The target is a DUF6894 family protein from Methylobacterium, possibly a single domain of it: MPRFFFDTFDGLVVFDDEGTDLPDRAAARRHAHRALSDMMQSAPDRGSSVQFRADVRDAQNRRIMTATISFAIDETD

The starting design is a 68-residue minibinder: MATIRLSYRIEDDERTIEASAVVPKVDGEYDTREVVAEIRRQFGPGAIDEEDAGEFYRNLESFLERQN

Predicted structure:
């Protein structure tokens, strides 16, 4: 079972040195989406500009996926 | 008129998918359901695995409400 590593960014960088054994890349993608969802769920109130990101690396330390959510308010007249 | 920009991007060696919502603010607030609906429409089916889509969009709505 291949191993994937999930680095997360929610204002702070957390590098994943342990990894998770998952059956394929589709499973890794679902895991990354779950991580994004959890970060949104835990985010503080009243953030004026927020970015959440999950990077997926394979066992060869290659970045195979990046998922990013960014939120900003632009006021225009 | 004020607008909200939310961007979501997936980039991997199989595909790149990106969506963004631009919706108006009314009385200094935005309609979180409208933002989520716009992002969901732009992504279409398959951008988020079907098993996770409901929870993902629900959490996005809750997050946006807490920023409003």
């Amino acid at each position: 079972m291949p191993r994937f590593f999930f680095d997360t960014f929610d204002g702070l960088v957390v590098f994943d040195d342990e990894g998770t054994d998952l059956p394929d890349r589709a499973a890794a993608r679902r895991h990354a989406h779950r991580a994004l969802s959890d970060m949104m769920q835990s985010a503080p109130d009243r953030g004026s500009s927020v970015q959440f990101r999950a990077d997926v690396r394979d066992a060869q330390n290659r970045r195979i996926m990046t998922a990013t959510i960014s939120f900003a308010i632009d006021e225009t007249d | 008129m004020a607008t909200i920009r939310l961007s979501y991007r997936i980039e991997d060696d199989e595909r790149t998918i990106e969506a963004s919502a631009v919706v108006p603010k009314v009385d200094g607030e935005y309609d979180t359901r409208e933002v989520v609906a716009e992002i969901r429409r732009q992504f279409g089916p398959g951008a988020i695995d079907e098993e996770d889509a409901g929870e993902f969009y629900r959490n996005l709505e809750s997050f946006l409400e807490r920023q409003n």

The site combines a strand and a helix of the target. The binder's first strand pairs with the backbone of target T66, T68, S70, A72 and D74, while its second helix covers a hydrophobic patch around target M40, F52, I69 and F71. Nearby, target R25, R29, R30 and H33 form a polar, largely basic surface. All structures and binding effects described here are computed, not measured. Each step alters the template, the best design up to that point.

## Step 1: L6I

Binder L6, in the first strand, rests against target I69 and F71. The predicted effect of L6I on binding is neutral, and the template is unchanged. I6 meets the same residues, suggesting that either aliphatic shape suits this patch.

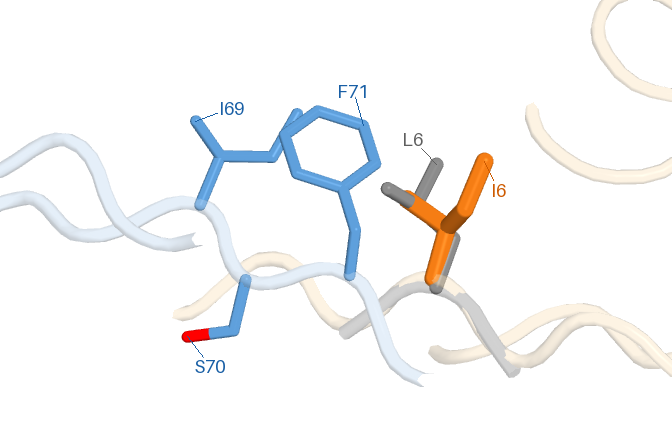
L6I beside target I69, S70 and F71, with the old side chain in gray, the new one in orange and target residues in blue. Here and below, any dashes link polar atoms that lie close in one sampled model; the text follows the consensus of the predictions, so the two can differ.

## Step 2: D49E

Binder loop residue D49 forms a salt bridge with target R30. The modelled interaction of the D49E variant keeps the strength of the template, which stays in place. E49 still touches target R30 but pairs with target R29, so the longer acid probably just exchanges one arginine partner for another.

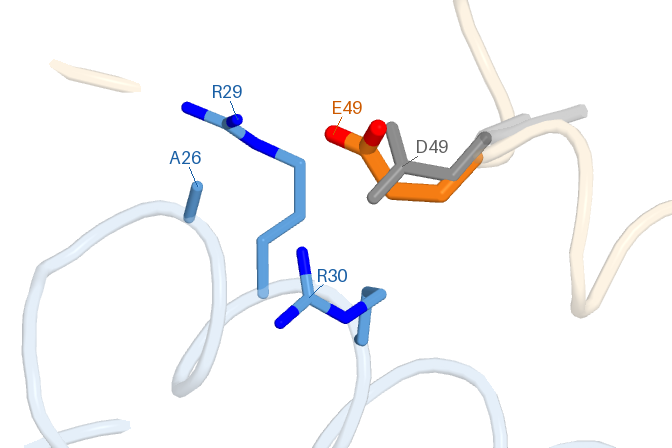
D49E with target A26, R29 and R30.

## Step 3: D13E, E51W, E55W

Binder D13 and E51 form salt bridges with target R25 and R30, respectively, and binder E55 grazes target S37. With all three substituted, the computed outcome for binding is essentially no change, and none is kept. E13 now pairs with target R29, W51 lies against target R30 and W55 against target R34, while binder D49 loses its salt bridge. Tryptophan packing against arginine may offset the lost charge pairs.

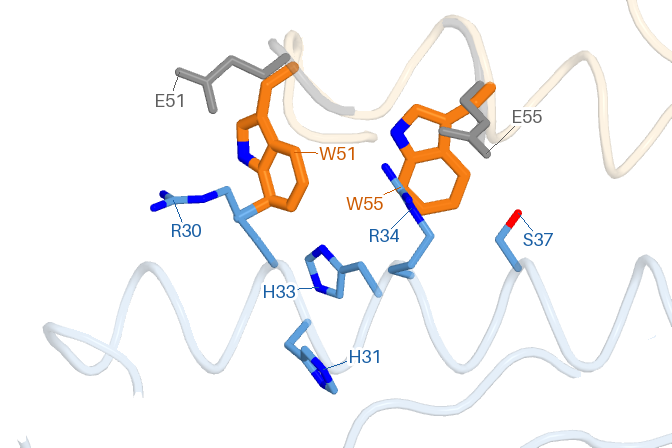
E51W and E55W with target R30, H31, H33, R34 and S37.

## Step 4: G28D

Binder G28 lies in a loop and has no lasting contact with the target. G28D is predicted to improve binding and enters the template. D28 makes no steady contact either. Elsewhere, binder I10 gains packing with target M65 and A67, while binder I4, Y8 and K25 lose contacts. These shifts do not clearly explain the gain, although replacing glycine may restrain the loop.

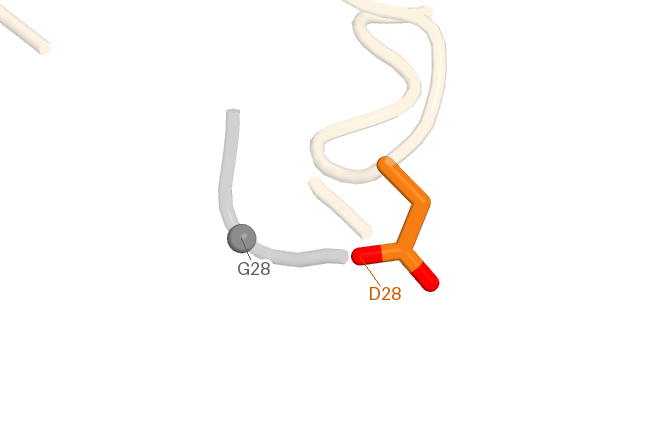
G28D, with the old binder overlaid on the new pose and no target residue near enough to draw.

## Step 5: L64A

Binder L64, in the second helix, contacts target F71. Calculations indicate that L64A disfavors complex formation, so leucine stays. A64 no longer reaches the target, and binder I10 loses packing with target R29 and A67. A methyl group is probably too small to cover this edge of the hydrophobic patch.

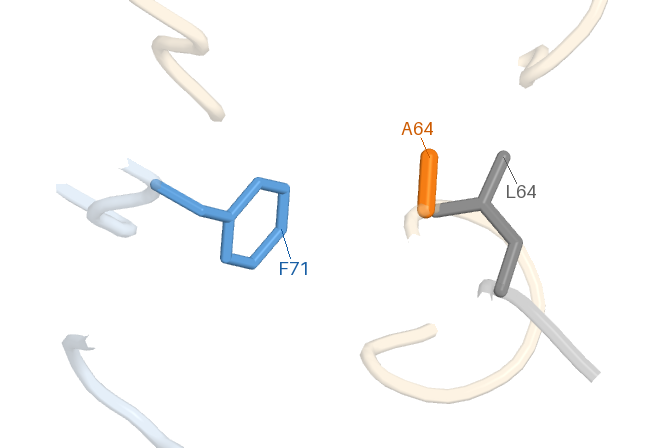
L64A beside target F71.

## Step 6: T3I

Binder T3 pairs through its backbone with target D74. The predicted effect of T3I is favorable for binding, and it is carried forward. I3 makes the same backbone hydrogen bond, so the contacts offer no clear cause. Isoleucine retains the β-branching that suits a strand, and its added nonpolar surface may help settle this end of the sheet.

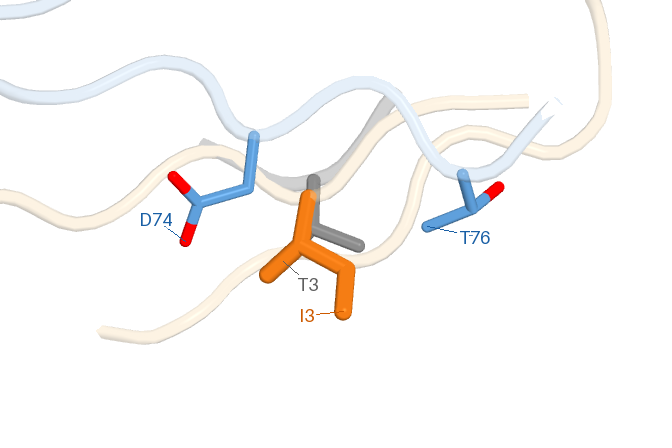
T3I with target D74 and T76.

## Step 7: R5T, L6I, R15K

Binder R5 pairs with the backbone of target A72 and forms a salt bridge with target D74. Binder L6 contacts target I69 and F71, and binder R15 sits near the like-charged target R29. The variant's modelled interaction gains strength over the template, and all three substitutions are adopted.

T5 keeps the backbone bond without the salt bridge, I6 packs as leucine did, and K15 now rests against target R29. Binder D12 also gains a salt bridge with target R25. Since L6I alone was neutral earlier, the strand preference of threonine or the fit of lysine may contribute, but neither is isolated.

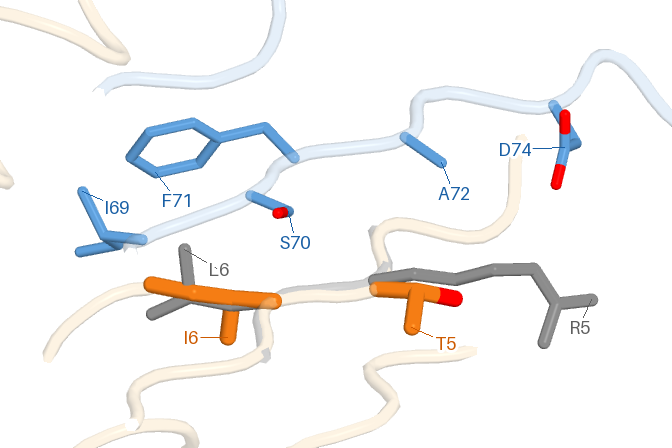
R5T and L6I with target I69, S70, F71, A72 and D74.

## Step 8: E29R

Binder E29 is a loop residue with no persistent target contact. E29R is predicted to impair binding severely and is dropped. The arginine also stays clear of the target, while binder I3, I10 and D12 lose some packing and binder K25 gains a salt bridge with target E75. No direct contact explains so large a loss; the charge reversal may disturb the binder's own loop.

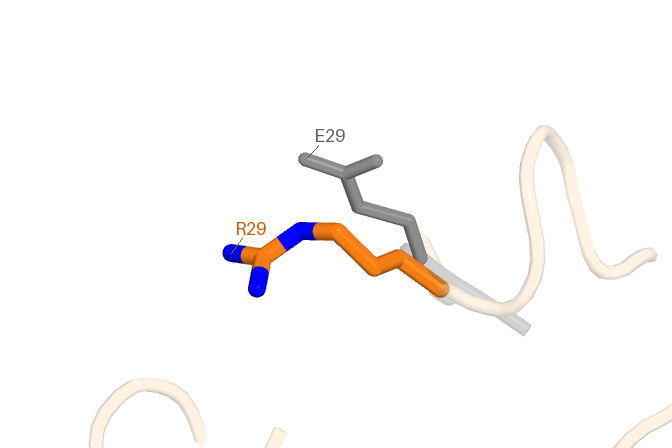
E29R, with no target residue close enough to show.

## Step 9: I6Q, E11Q, D13E, E55R

Binder I6 contacts target I69 and F71, E11 pairs with the backbone of target T66, D13 bridges to target R25, and E55 lies near the acidic target D38. Calculations indicate that the four substitutions together disfavor complex formation, and the template stands.

Q11 and E13 preserve the earlier bonds, but Q6 loses target I69, and R55 packs beside the like-charged target R34. Binder Y8 also loses its contacts with target H33 and L36. A polar amide on the hydrophobic patch and repulsion between arginines are both plausible causes.

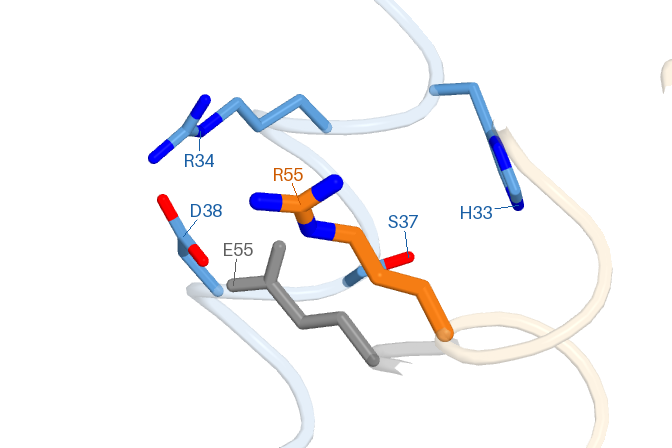
E55R with target H33, R34, S37 and D38.

## Step 10: T5Y

Binder T5 shares a backbone hydrogen bond with target A72. The predicted effect of T5Y is strongly unfavorable for binding, so threonine remains. Y5 keeps that bond and adds packing on the same alanine, but binder I3, I10 and D12 lose packing along the strand. The cause is unclear. The long arginine was accommodated here earlier, so the ring's rigid shape may matter more than its size.

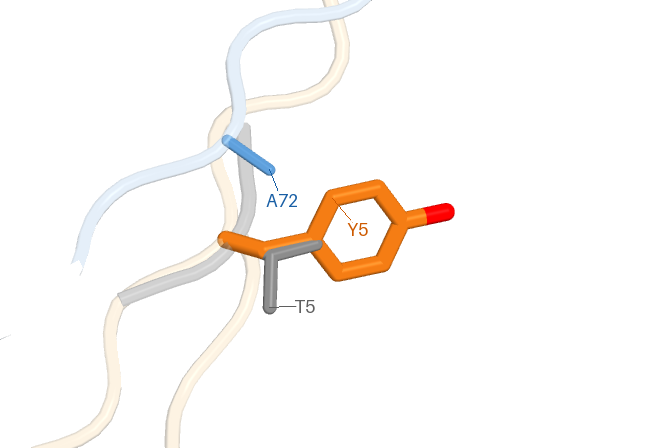
T5Y beside target A72.

## Step 11: D12P, E14K, E51D, L60R

Binder D12 bridges to target R25 and R29 and touches target M65, while binder E14 contacts target R25. Binder E51 pairs with target R30, and binder L60 lies on target M40 and F71. With all four substituted, the computed outcome for binding is a steep decline, and the variant is discarded.

No reliable bound arrangement emerges, so new contacts cannot be assigned. Proline could interrupt the strand, lysine could repel the target's arginines, and R60 would bring charge into the hydrophobic patch; their effects cannot be separated.

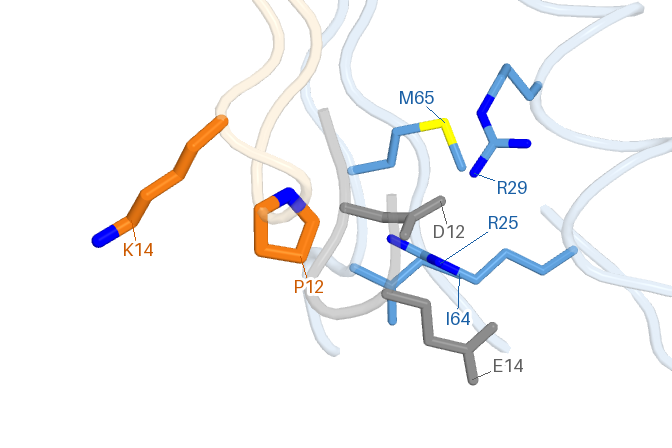
D12P and E14K with target R25, R29, I64 and M65.

## Step 12: A2T, I17V, K25S, I39V

Binder A2 skims target I73 through T76, binder I17 contacts target R29, and binder K25 and I39 have no steady target partners. The combination is predicted to improve binding and becomes the template.

T2 and V17 touch the target only lightly, and S25 and V39 remain out of steady contact. Binder I10 and K15 gain backbone hydrogen bonds to target R29. The smaller V17 may give that arginine room to reach the binder's backbone, though no single substitution can be credited.

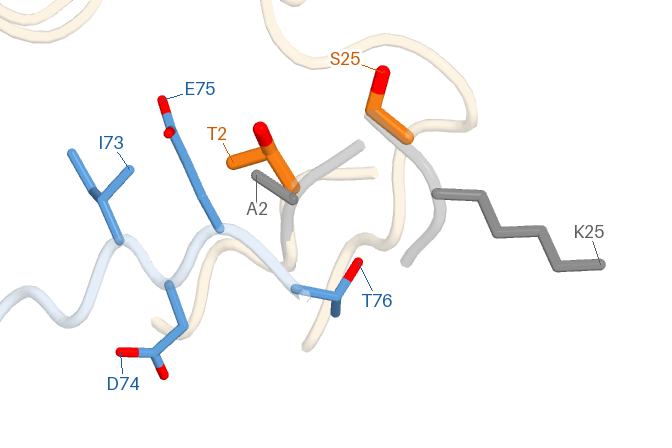
A2T and K25S with target I73, D74, E75 and T76.

## Step 13: D28S, E55Q, F56V, F63H

Binder D28 and E55 lie near the like-charged target E75 and D38, respectively. Binder F56 contacts target H33, M40 and I69, and binder F63 contacts target M40, A43, F52 and F71. The variant's modelled interaction is much weaker than the template's, and it is set aside.

The like-charge pairings disappear, but V56 scarcely reaches the target. H63 retains target F52 and F71 and hydrogen-bonds to the backbone of target M40, giving up the other packing. Reduced hydrophobic cover probably outweighs any relief of repulsion, and removing D28 may add to the cost.

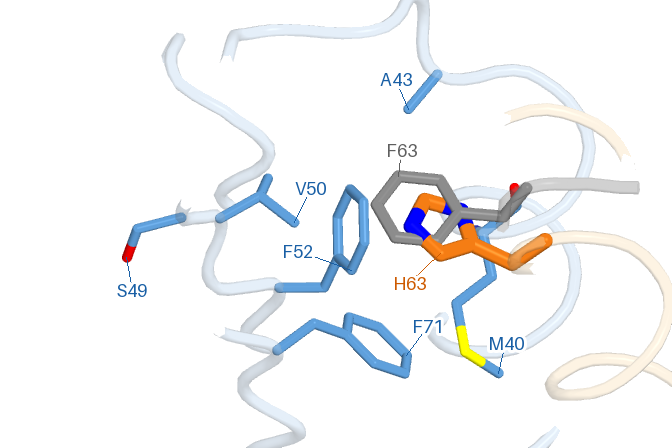
F63H with target M40, A43, S49, V50, F52 and F71.

## Step 14: E14K, L60F, R66K

Binder E14 brushes target R25, and binder L60 contacts target M40 and F71. Binder R66 bonds to the backbone of target M40, Q41 and A43 and pairs with target D45. Calculations indicate that these substitutions strongly disfavor complex formation, and none is retained.

K14 has no stable target contact, and F60 keeps the partners of leucine. K66 loses the bond to target M40 and the salt bridge. Lysine probably caps the end of the target helix less well than arginine, although bulk at binder position 60 or charge reversal at 14 could also be responsible.

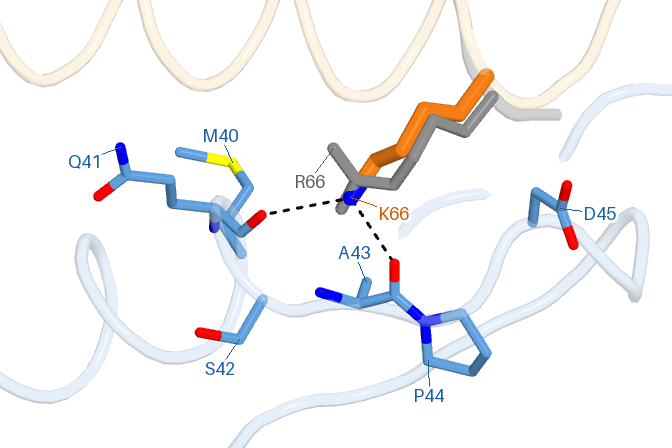
R66K with target M40 through D45.

## Step 15: K15R, D28G, N59D

Binder K15 packs against target R29 and bonds to it through the backbone, while binder D28 is near target E75. Binder N59 hydrogen-bonds to target S37 and touches target M40 and Q41. The predicted effect of the three substitutions is highly unfavorable for binding, leaving the template as it is.

R15 is left with only like-charge proximity to target R29, and binder I10 also loses its bond to that arginine. D59 still bonds to target S37, but no longer to its backbone, and loses target M40. These losses may compound the reversal of G28D, which was favorable alone.

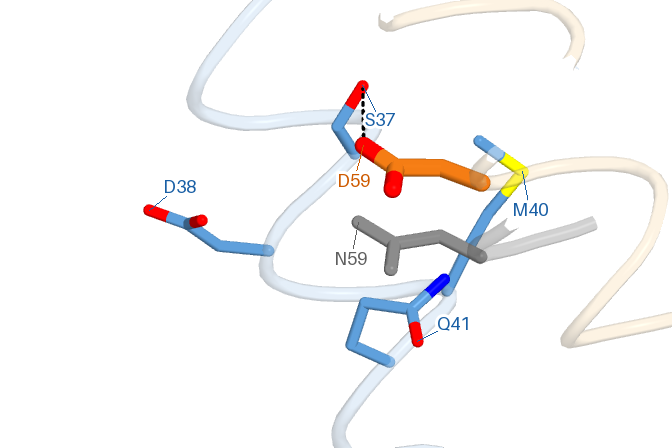
N59D with target S37, D38, M40 and Q41.

## Step 16: E55Y

Binder E55, on the second helix, sits close to the similarly charged target D38. E55Y is expected to impair binding and is not adopted. Y55 packs against target R34, S37 and D38 and hydrogen-bonds to the aspartate. However, the bonds from binder Y8 to target H33 and from binder K15 to target R29 are lost. Accommodating tyrosine may disturb more valuable contacts elsewhere.

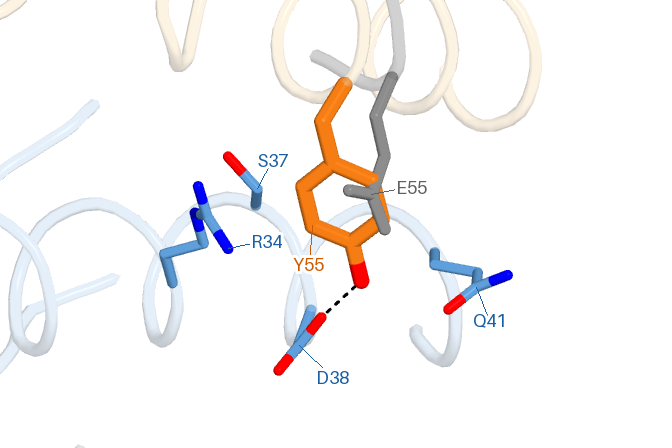
E55Y with target R34, S37, D38 and Q41.

## Step 17: K15W, D52E, F63M

Binder K15 bonds through its backbone to target R29, binder D52 touches target H33, and binder F63 covers target M40, A43, F52 and F71. When all three change, the computed outcome for binding is a large decline, and the template is retained.

W15 lies against target R29 without the hydrogen bond, E52 turns to a salt bridge with target R34, and M63 loses target A43. Binder I10 also loses its bond to target R29. Disruption around that arginine and removal of the F63 ring are both possible contributors.

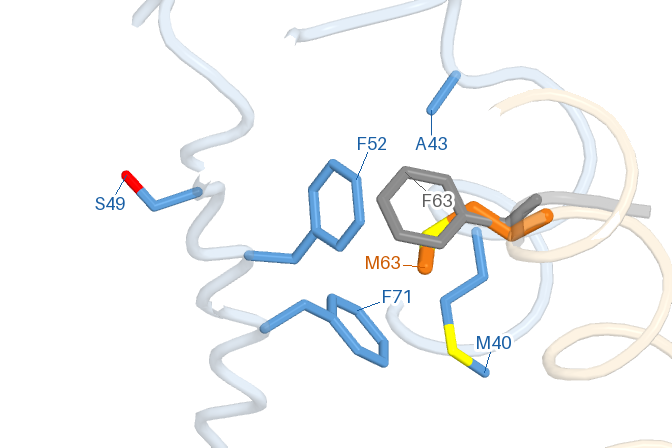
F63M with target M40, A43, S49, F52 and F71.

## Step 18: I4T, E11H, L64I

Binder I4 contacts target I73, binder E11 pairs with the backbone of target T66, and binder L64 lightly touches target F71 and I73. The variant's modelled interaction is far weaker than the template's, and it is not carried forward.

T4 makes only glancing contact, H11 keeps the backbone bond, and binder I64 grazes only target I73. Binder I10 loses its bond to target R29 and its packing on target H33. Poorer nonpolar cover of the target strand may contribute, as may the loss of an acid near the basic surface.

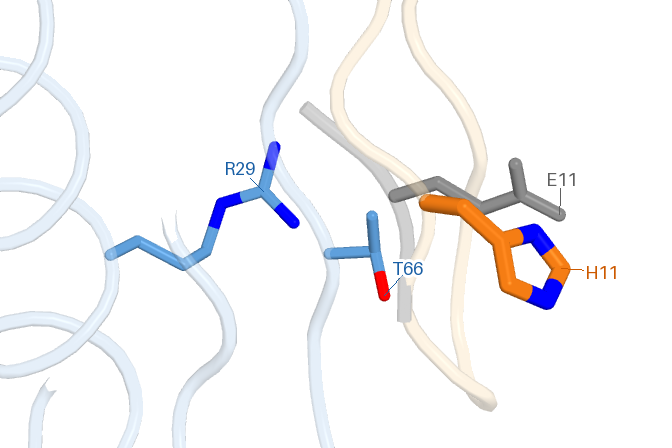
E11H with target R29 and T66.

## The resulting design and the target's preferences

The best design overall comes from step 12 and is predicted to bind far better than the starting design, with a confidently modelled interface. It carries A2T, T3I, R5T, L6I, R15K, I17V, K25S, G28D and I39V.

Its sequence is: MTIITISYRIEDDEKTVEASAVVPSVDDEYDTREVVAEVRRQFGPGAIDEEDAGEFYRNLESFLERQN

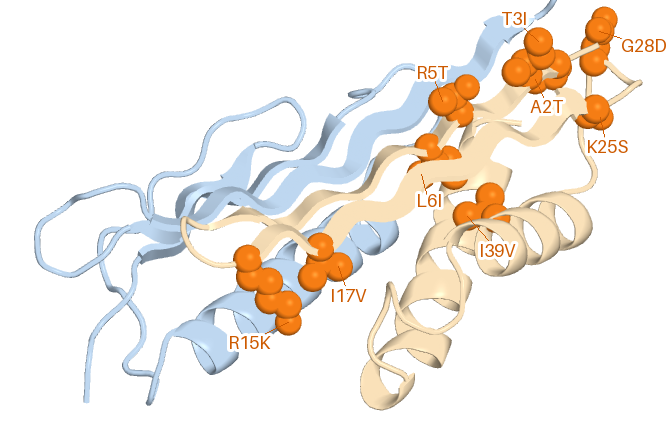
The final complex, with the target in pale blue, the binder in pale orange and side chains that differ from the start as orange spheres.

The predictions favor a binder strand whose positions 3, 5, 7, 9 and 11 pair with the target backbone from D74 to T66. Isoleucine is preferred to threonine at binder position 3, and threonine to tyrosine at 5. Aliphatic residues at 4 and 6 cover target I73, I69 and F71, with leucine and isoleucine about equal at 6. At the basic surface, the favored design pairs binder D12 and D13 with target arginines, offers the backbone of binder I10 and K15 to target R29, and bonds binder Y8 to target H33.

On the binder's second helix, the predictions favor phenylalanine at 56 and 63 and leucine at 60 and 64 around the hydrophobic patch, asparagine at 59 for target S37, and arginine at 66 for the end of the target helix and target D45. Of these, only position 64 is tested alone. In the binder loop, acids at 28 and 29 are favored for reasons the contacts do not reveal.

The predictions argue against shrinking the hydrophobic side chains or making them polar, reversing the charge at binder position 29, and adding aromatic contacts at the expense of existing ones.